A methionine sits on the surface of bacterial thioredoxin, just past the active-site cysteines, offering a flexible, greasy side chain to anything that docks there. This thioredoxin is our target, and the binder is a helical miniprotein of 86 residues.

Target sequence: MKNDLHLVCPHCQSINRVPTAKLSEHPNCGRCQQPLFTGEPIELTTATFSRHVERSDLPLLVDFWAPWCGPCKMMAPQFQQAAHQLEPRIRLAKVNTEAEPHLATQFGIRSIPTLALFQGGREIARQAGVMGAQDIVRWTSTQVGR

Starting binder: MSEEQRKVERIFQKIYNVYVGIFSAIYRAKEALFELLDEVEELGLPDEVKAVIRRQLAALGRLDNKVFEDFLEFEEDAEKVRRRLQ

The predicted pose of the binder on its target:
Amino acid sequence: MKNDLHLVCPHCQSINRVPTAKLSEHPNCGRCQQPLFTGEPIELTTATFSRHVERSDLPLLVDFWAPWCGPCKMMAPQFQQAAHQLEPRIRLAKVNTEAEPHLATQFGIRSIPTLALFQGGREIARQAGVMGAQDIVRWTSTQVGR
Amino acid sequence: MSEEQRKVERIFQKIYNVYVGIFSAIYRAKEALFELLDEVEELGLPDEVKAVIRRQLAALGRLDNKVFEDFLEFEEDAEKVRRRLQ
């Protein structure tokens, strides 16, 4: 049998194997019982980030932001709306660059907001600046379909 | 939603897009200044040159904050209009 995806639980970081056909049925983590998708972007830290890139079969769209960043705050509700539309096909996550300076340095993030898209364990695209939800969805879908 | 409300929302979306454009331009300017910091480092130029560039980055940060304050005022004004039309 085959059409399974490996997903990382955003609450306890356990690896879950979920049949593709059941992805839209609101699967729960087999270890902590919390939902694997809530319609909200997840928060990633230096401790959790690499697991979500390297051990998940889903594309990961990351919003690099900071609390002092006005344009980041402008985009935040748009990014959440995009999560409603893109989940469960694509995982949306946020990284607070003030709290996670090592990740910002690792990915060369010096201006924010920056959206970065990861697939197959590596960054495949990034987009600078504020985007509306429809633009986020279109851009992300186009990049994943390449 | 009435036809009038739809037309008003289209205008508000266009204003929102004006702010997106402004923030995008500021973002590109910051990226260009960061590339100049990299160039100054590669050329081994004095710290005084880096300081000039960092002052420009600080100025763009203040501009971001001012534009964001203006955006918040637009959002408040737009919401007042929405409530009055509803």
């Amino acid at each position: 049998m085959k059409n399974d995806l490996h997903l990382v639980c955003p609450h306890c970081q356990s690896i879950n194997r979920v049949p593709t056909a059941k992805l839209s049925e609101h699967p729960n983590c087999g270890r902590c019982q919390q939902p694997l998708f809530t319609g909200e972007p997840i928060e990633l830290t230096t401790a959790t980030f690499s697991r979500h890139v390297e051990r998940s079969d889903l594309p990961l769209l990351v919003d690099f932001w900071a609390p002092w960043c006005g344009p980041c705050k402008m985009m935040a509700p748009q990014f959440q709306q995009a999560a409603h539309q893109l989940e469960p096909r694509i995982r949306l996550a946020k990284v607070n660059t003030e709290a996670e300076p090592h990740l910002a340095t690792q990915f060369g993030i010096r201006s924010i907001p920056t959206l970065a898209l990861f697939q197959g364990g590596r960054e495949i695209a990034r987009q600078a600046g504020v985007m509306g939800a429809q633009d986020i969805v279109r851009w992300t879908s186009t990049q994943v379909g390449r | 939603m009435s036809e009038e409300q739809r037309k008003v929302e289209r205008i508000f979306q266009k204003i929102y897009n004006v702010y997106v454009g402004i923030f995008s331009a500021i973002y590109r300017a910051k990226e260009a200044l960061f590339e100049l910091l990299d160039e100054v480092e590669e050329l081994g130029l004095p710290d005084e040159v880096k300081a000039v560039i960092r002052r420009q980055l600080a100025a763009l940060g203040r501009l971001d904050n001012k534009v964001f304050e203006d955006f918040l005022e637009f959002e408040e004004d737009a919401e007042k209009v929405r409530r009055r039309l509803q």

Every structure and outcome here comes from computational prediction, with nothing measured. Each mutant makes one replacement in the incumbent, the best binder so far, and is compared with it.

## F68R

On the binder's second helix, F68 rests against target G70, K73 and that methionine, M74. Does predicted binding survive F68R intact? No, it weakens sharply. The mutant cannot be placed on the target with confidence. Arginine probably suffers from bringing a positive charge onto a largely nonpolar patch beside K73.

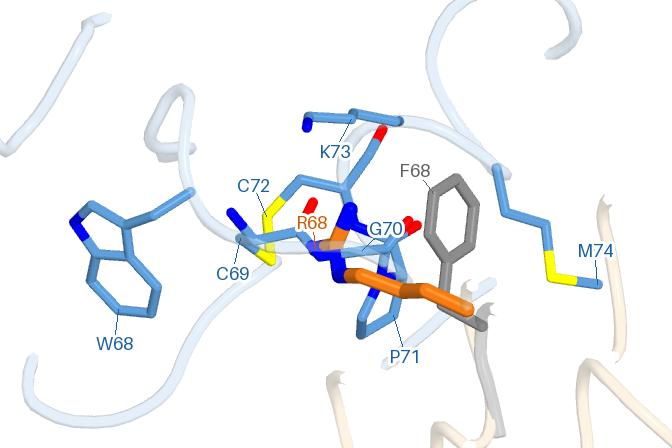
F68R laid onto the earlier design's pose, with the old side chain gray, the new one orange and target residues W68 through M74 blue. The close-ups each come from a single predicted structure, whose polar contacts are dashed; the description keeps to bonds found in a majority of the models.

## F68Y

Back at the same ring over target G70, K73 and M74, is modelled binding worse or better with F68Y? Better, and this becomes the incumbent. Tyrosine keeps those neighbors, so the aromatic fit seems preserved, though the contacts don't reveal what its hydroxyl adds.

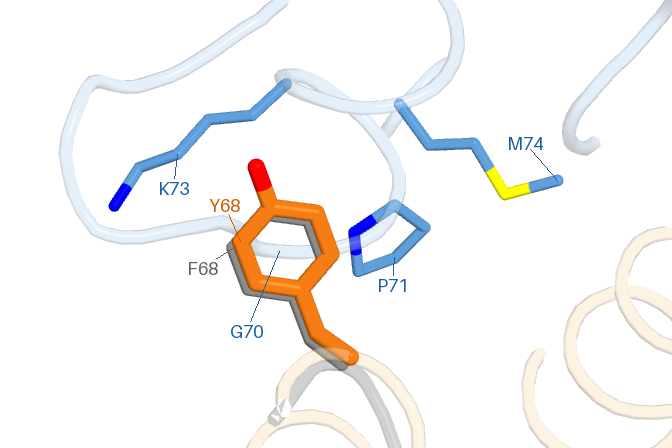
F68Y beside target G70, P71, K73 and M74.

## F34L

F34, on the binder's first helix, lies against target R110. What's F34L likely to do to binding? Likely nothing, so the incumbent stays. Leucine also reaches R110, suggesting that a nonaromatic side chain can cover the arginine's hydrocarbon stem adequately.

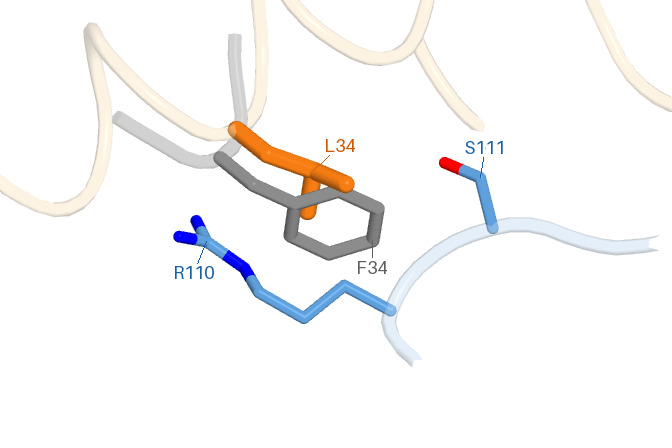
F34L beside target R110 and S111.

## F23V

Midway along the first helix, F23 touches target P71, M74 and V130. Is the F23V mutant worth pursuing? No, it is predicted to bind worse. Valine keeps P71 and V130 but seems too short to reach M74. New hydrogen bonds from binder N65 to the backbone of target W68 and G70 don't make up the difference.

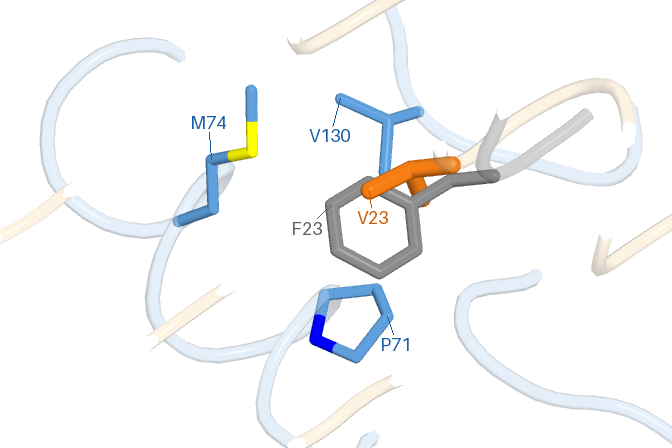
F23V with target P71, M74 and V130.

## F23L

Leucine is longer than valine, and faces the same target patch that F23 covers: P71, M74 and V130. Does binding survive F23L intact? No, it is expected to weaken. Leucine touches the whole patch, while binder Y27 loses its hydrogen bond to target T114. A branched side chain may sit less snugly here than a flat ring.

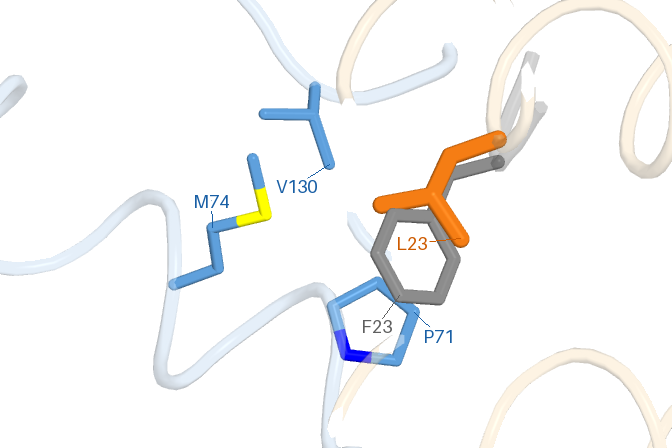
F23L with target P71, M74 and V130.

## F23M

Methionine offers a flexible substitute for the ring against target P71, M74 and V130. Is predicted binding worse or better with F23M? Much worse. Those contacts persist, and the backbone of binder F34 gains a hydrogen bond to target R110, so the contacts don't explain the drop. Together, these replacements suggest a preference for phenylalanine's broad, rigid shape.

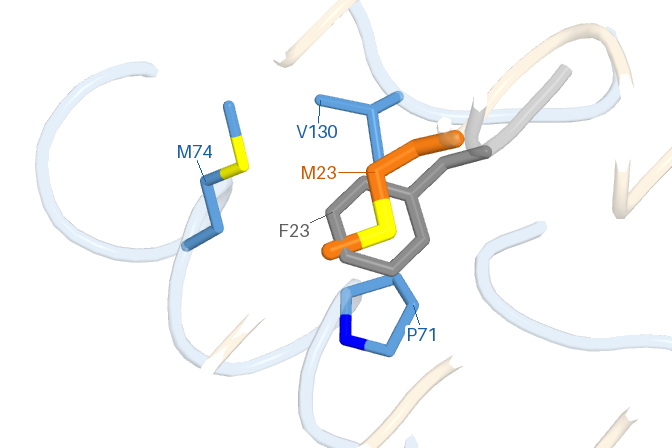
F23M with target P71, M74 and V130.

## F34S

Serine puts a small polar group where F34 meets target R110. What's F34S likely to do to binding? Likely diminish it greatly. Serine makes no lasting contact. Binder Y27 also gains a hydrogen bond to target S111 while losing I112, T114 and G129, hinting that lost bulk at position 34 shifts how the helix sits.

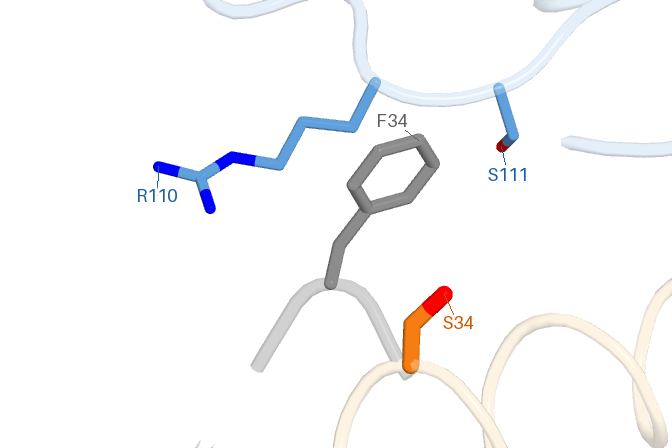
F34S near target R110 and S111.

## S24N

S24, on the first helix, has no consistent contact with the target. Is S24N worth pursuing? Yes, it is predicted to bind better, and it joins F68Y in the incumbent. Asparagine settles against target G129 and hydrogen-bonds to the backbone of V130. Its amide apparently spans a gap that serine cannot.

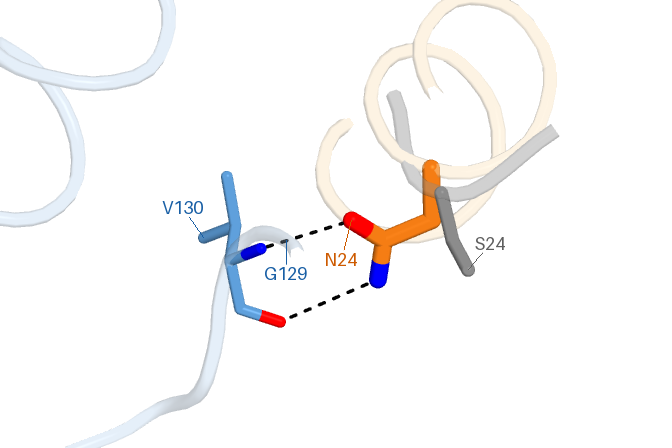
S24N beside target G129 and V130.

## Y19A

Y19, also on the first helix, leans on target M74. Does modelled binding survive Y19A intact? No, it weakens. Alanine still touches M74, but a methyl group presumably buries much less of the methionine than a ring does.

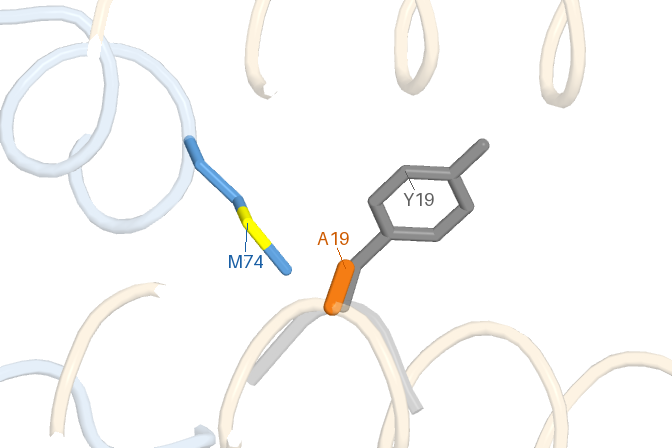
Y19A beside target M74.

## V20L

Next door, binder V20 meets target V130. Is computed binding worse or better with V20L? Neither; it is about unchanged, and valine stays. Leucine keeps V130 and adds target M74, a reminder that an extra contact need not bring a gain.

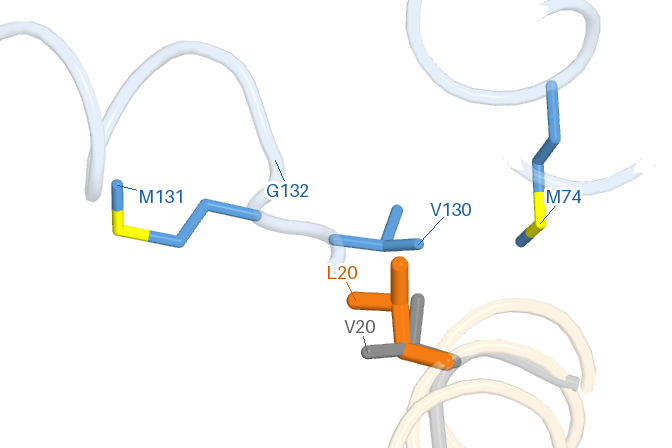
V20L with target M74, V130, M131 and G132.

## Y27S

From the first helix, Y27 lies across target S111, I112, A128 and G129, hydrogen-bonding to T114 and the S111 backbone. What's Y27S likely to do to binding? Likely nothing, and the incumbent keeps its tyrosine. Serine only grazes S111, A128 and G129. The contacts don't explain why so much can be given up so cheaply.

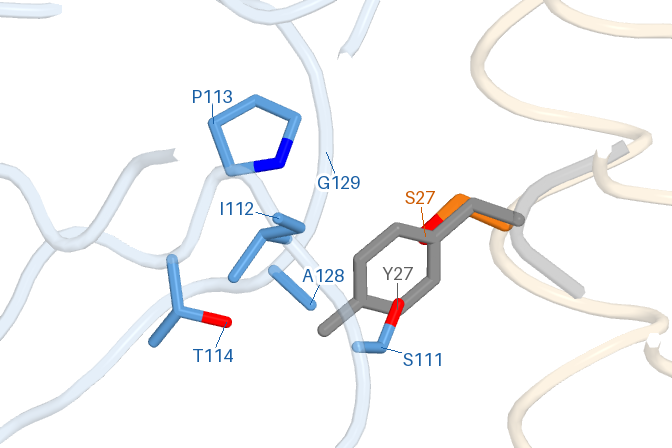
Y27S with target S111 through T114, A128 and G129.

## F34G

Glycine removes the side chain that F34 lays against target R110. Is F34G worth pursuing? No, it is expected to bind worse. Glycine scarcely brushes R110, consistent with a need for nonpolar bulk that leucine meets and serine doesn't. Why serine costs more than glycine is unclear.

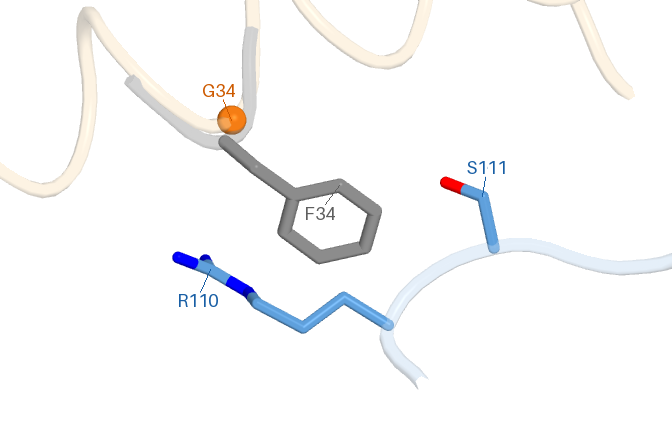
F34G near target R110 and S111.

## N24Y

The incumbent's N24 touches target G129 and bonds to the V130 backbone. Does predicted binding survive N24Y intact? No, it weakens. Tyrosine finds no stable partner. Binder F23 picks up target V130, but binder Y27 loses I112 and its hydrogen bonds to T114 and the S111 backbone. The ring is probably too large for a spot that suits a compact amide.

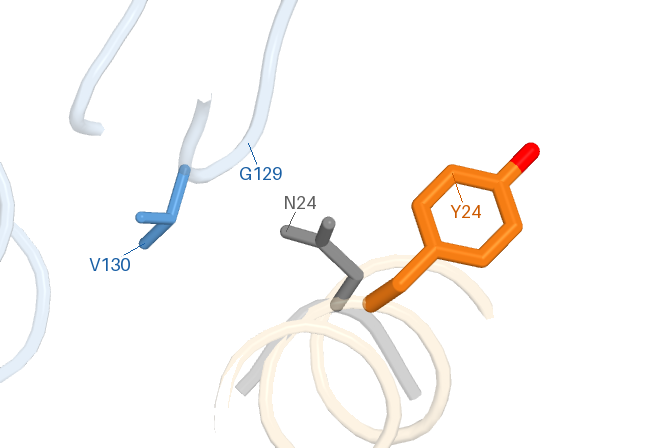
N24Y near target G129 and V130.

## Y16F

Earlier in the first helix, Y16 sits against M74 and Q78 on a target helix. Is modelled binding worse or better with Y16F? Better, so the incumbent takes it on. Phenylalanine keeps the same partners. One possible reason for the gain is that there is no longer a hydroxyl to pull away from water.

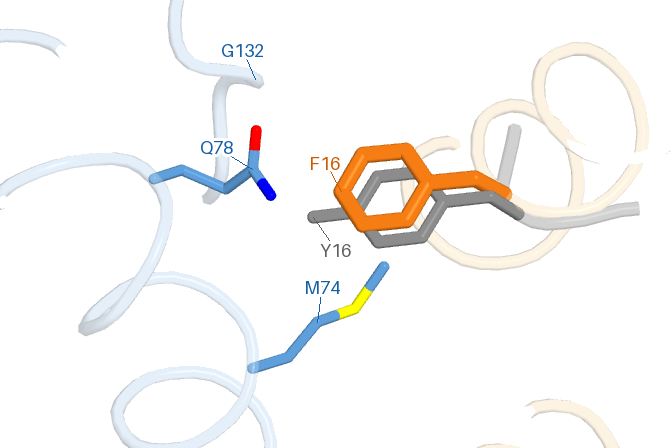
Y16F with target M74, Q78 and G132.

## V20Y

Tyrosine brings a large ring to where binder V20 touches target V130. What's V20Y likely to do to binding? Likely diminish it. The ring reaches V130 and M131, but binder F16 loses target Q78 and binder N24 loses target G129. A space that accepts valine or leucine may be crowded by tyrosine.

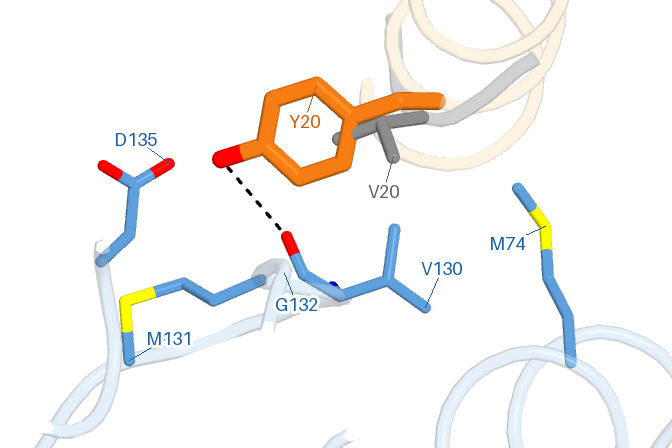
V20Y with target M74, V130, M131, G132 and D135.

## Y27P

Binder Y27 spans target S111, I112, T114, A128 and G129. Is Y27P worth pursuing? No, it is predicted to bind far worse. Proline holds no steady contact, and binder E31 loses its hydrogen bond to target S111. Since serine is tolerated here, the likely culprit is the backbone: proline lacks the amide hydrogen a helix relies on and tends to kink it.

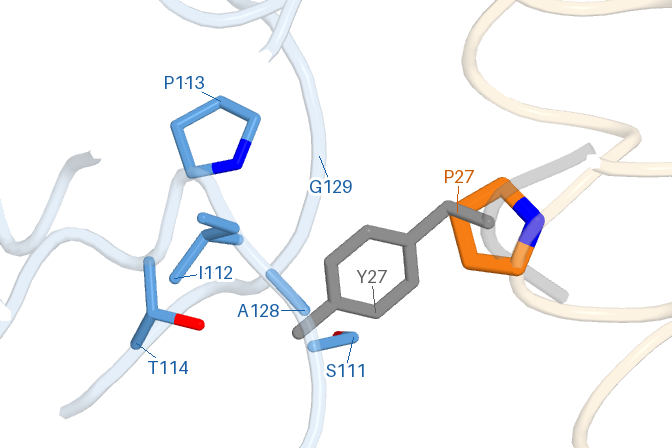
Y27P with target S111 through T114, A128 and G129.

## What this target wants

The best design is Y16F+S24N+F68Y, with a confidently modelled interface and far better predicted binding than the start.

Its sequence: MSEEQRKVERIFQKIFNVYVGIFNAIYRAKEALFELLDEVEELGLPDEVKAVIRRQLAALGRLDNKVYEDFLEFEEDAEKVRRRLQ

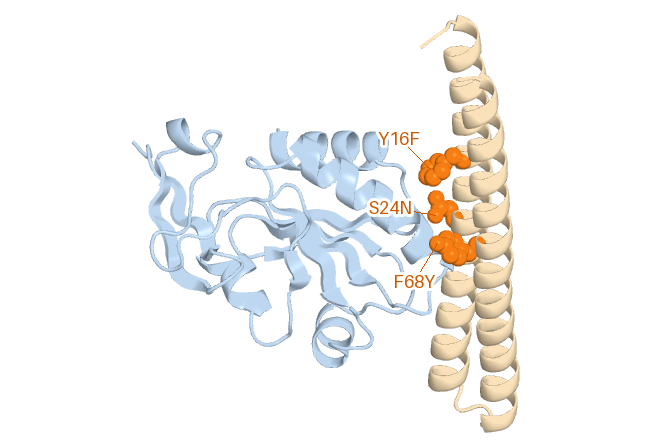
The whole final complex, with the target pale blue, the binder pale orange and the side chains of Y16F+S24N+F68Y as orange spheres.

The predictions favor a cluster of binder rings around target M74: phenylalanine at 16 and 23, and tyrosine at 19 and 68. Hydroxyl preferences are local, running one way at 16 and the other at 68. Facing target G129 and V130, they favor asparagine at binder position 24 to bond with the backbone, and a modest hydrophobic residue, valine or leucine, at 20.

Target R110 is best met by phenylalanine or leucine at 34. Nearby, binder D38 forms a salt bridge with R110 and binder E31 hydrogen-bonds to target S111, though no mutant tests either residue. Position 27 accepts tyrosine or serine despite their very different contacts.

On the binder, the predictions argue against arginine at 68, aliphatic substitutes at 23, tiny side chains at 19 or 34, tyrosine at 20 or 24, and proline within the helix at 27.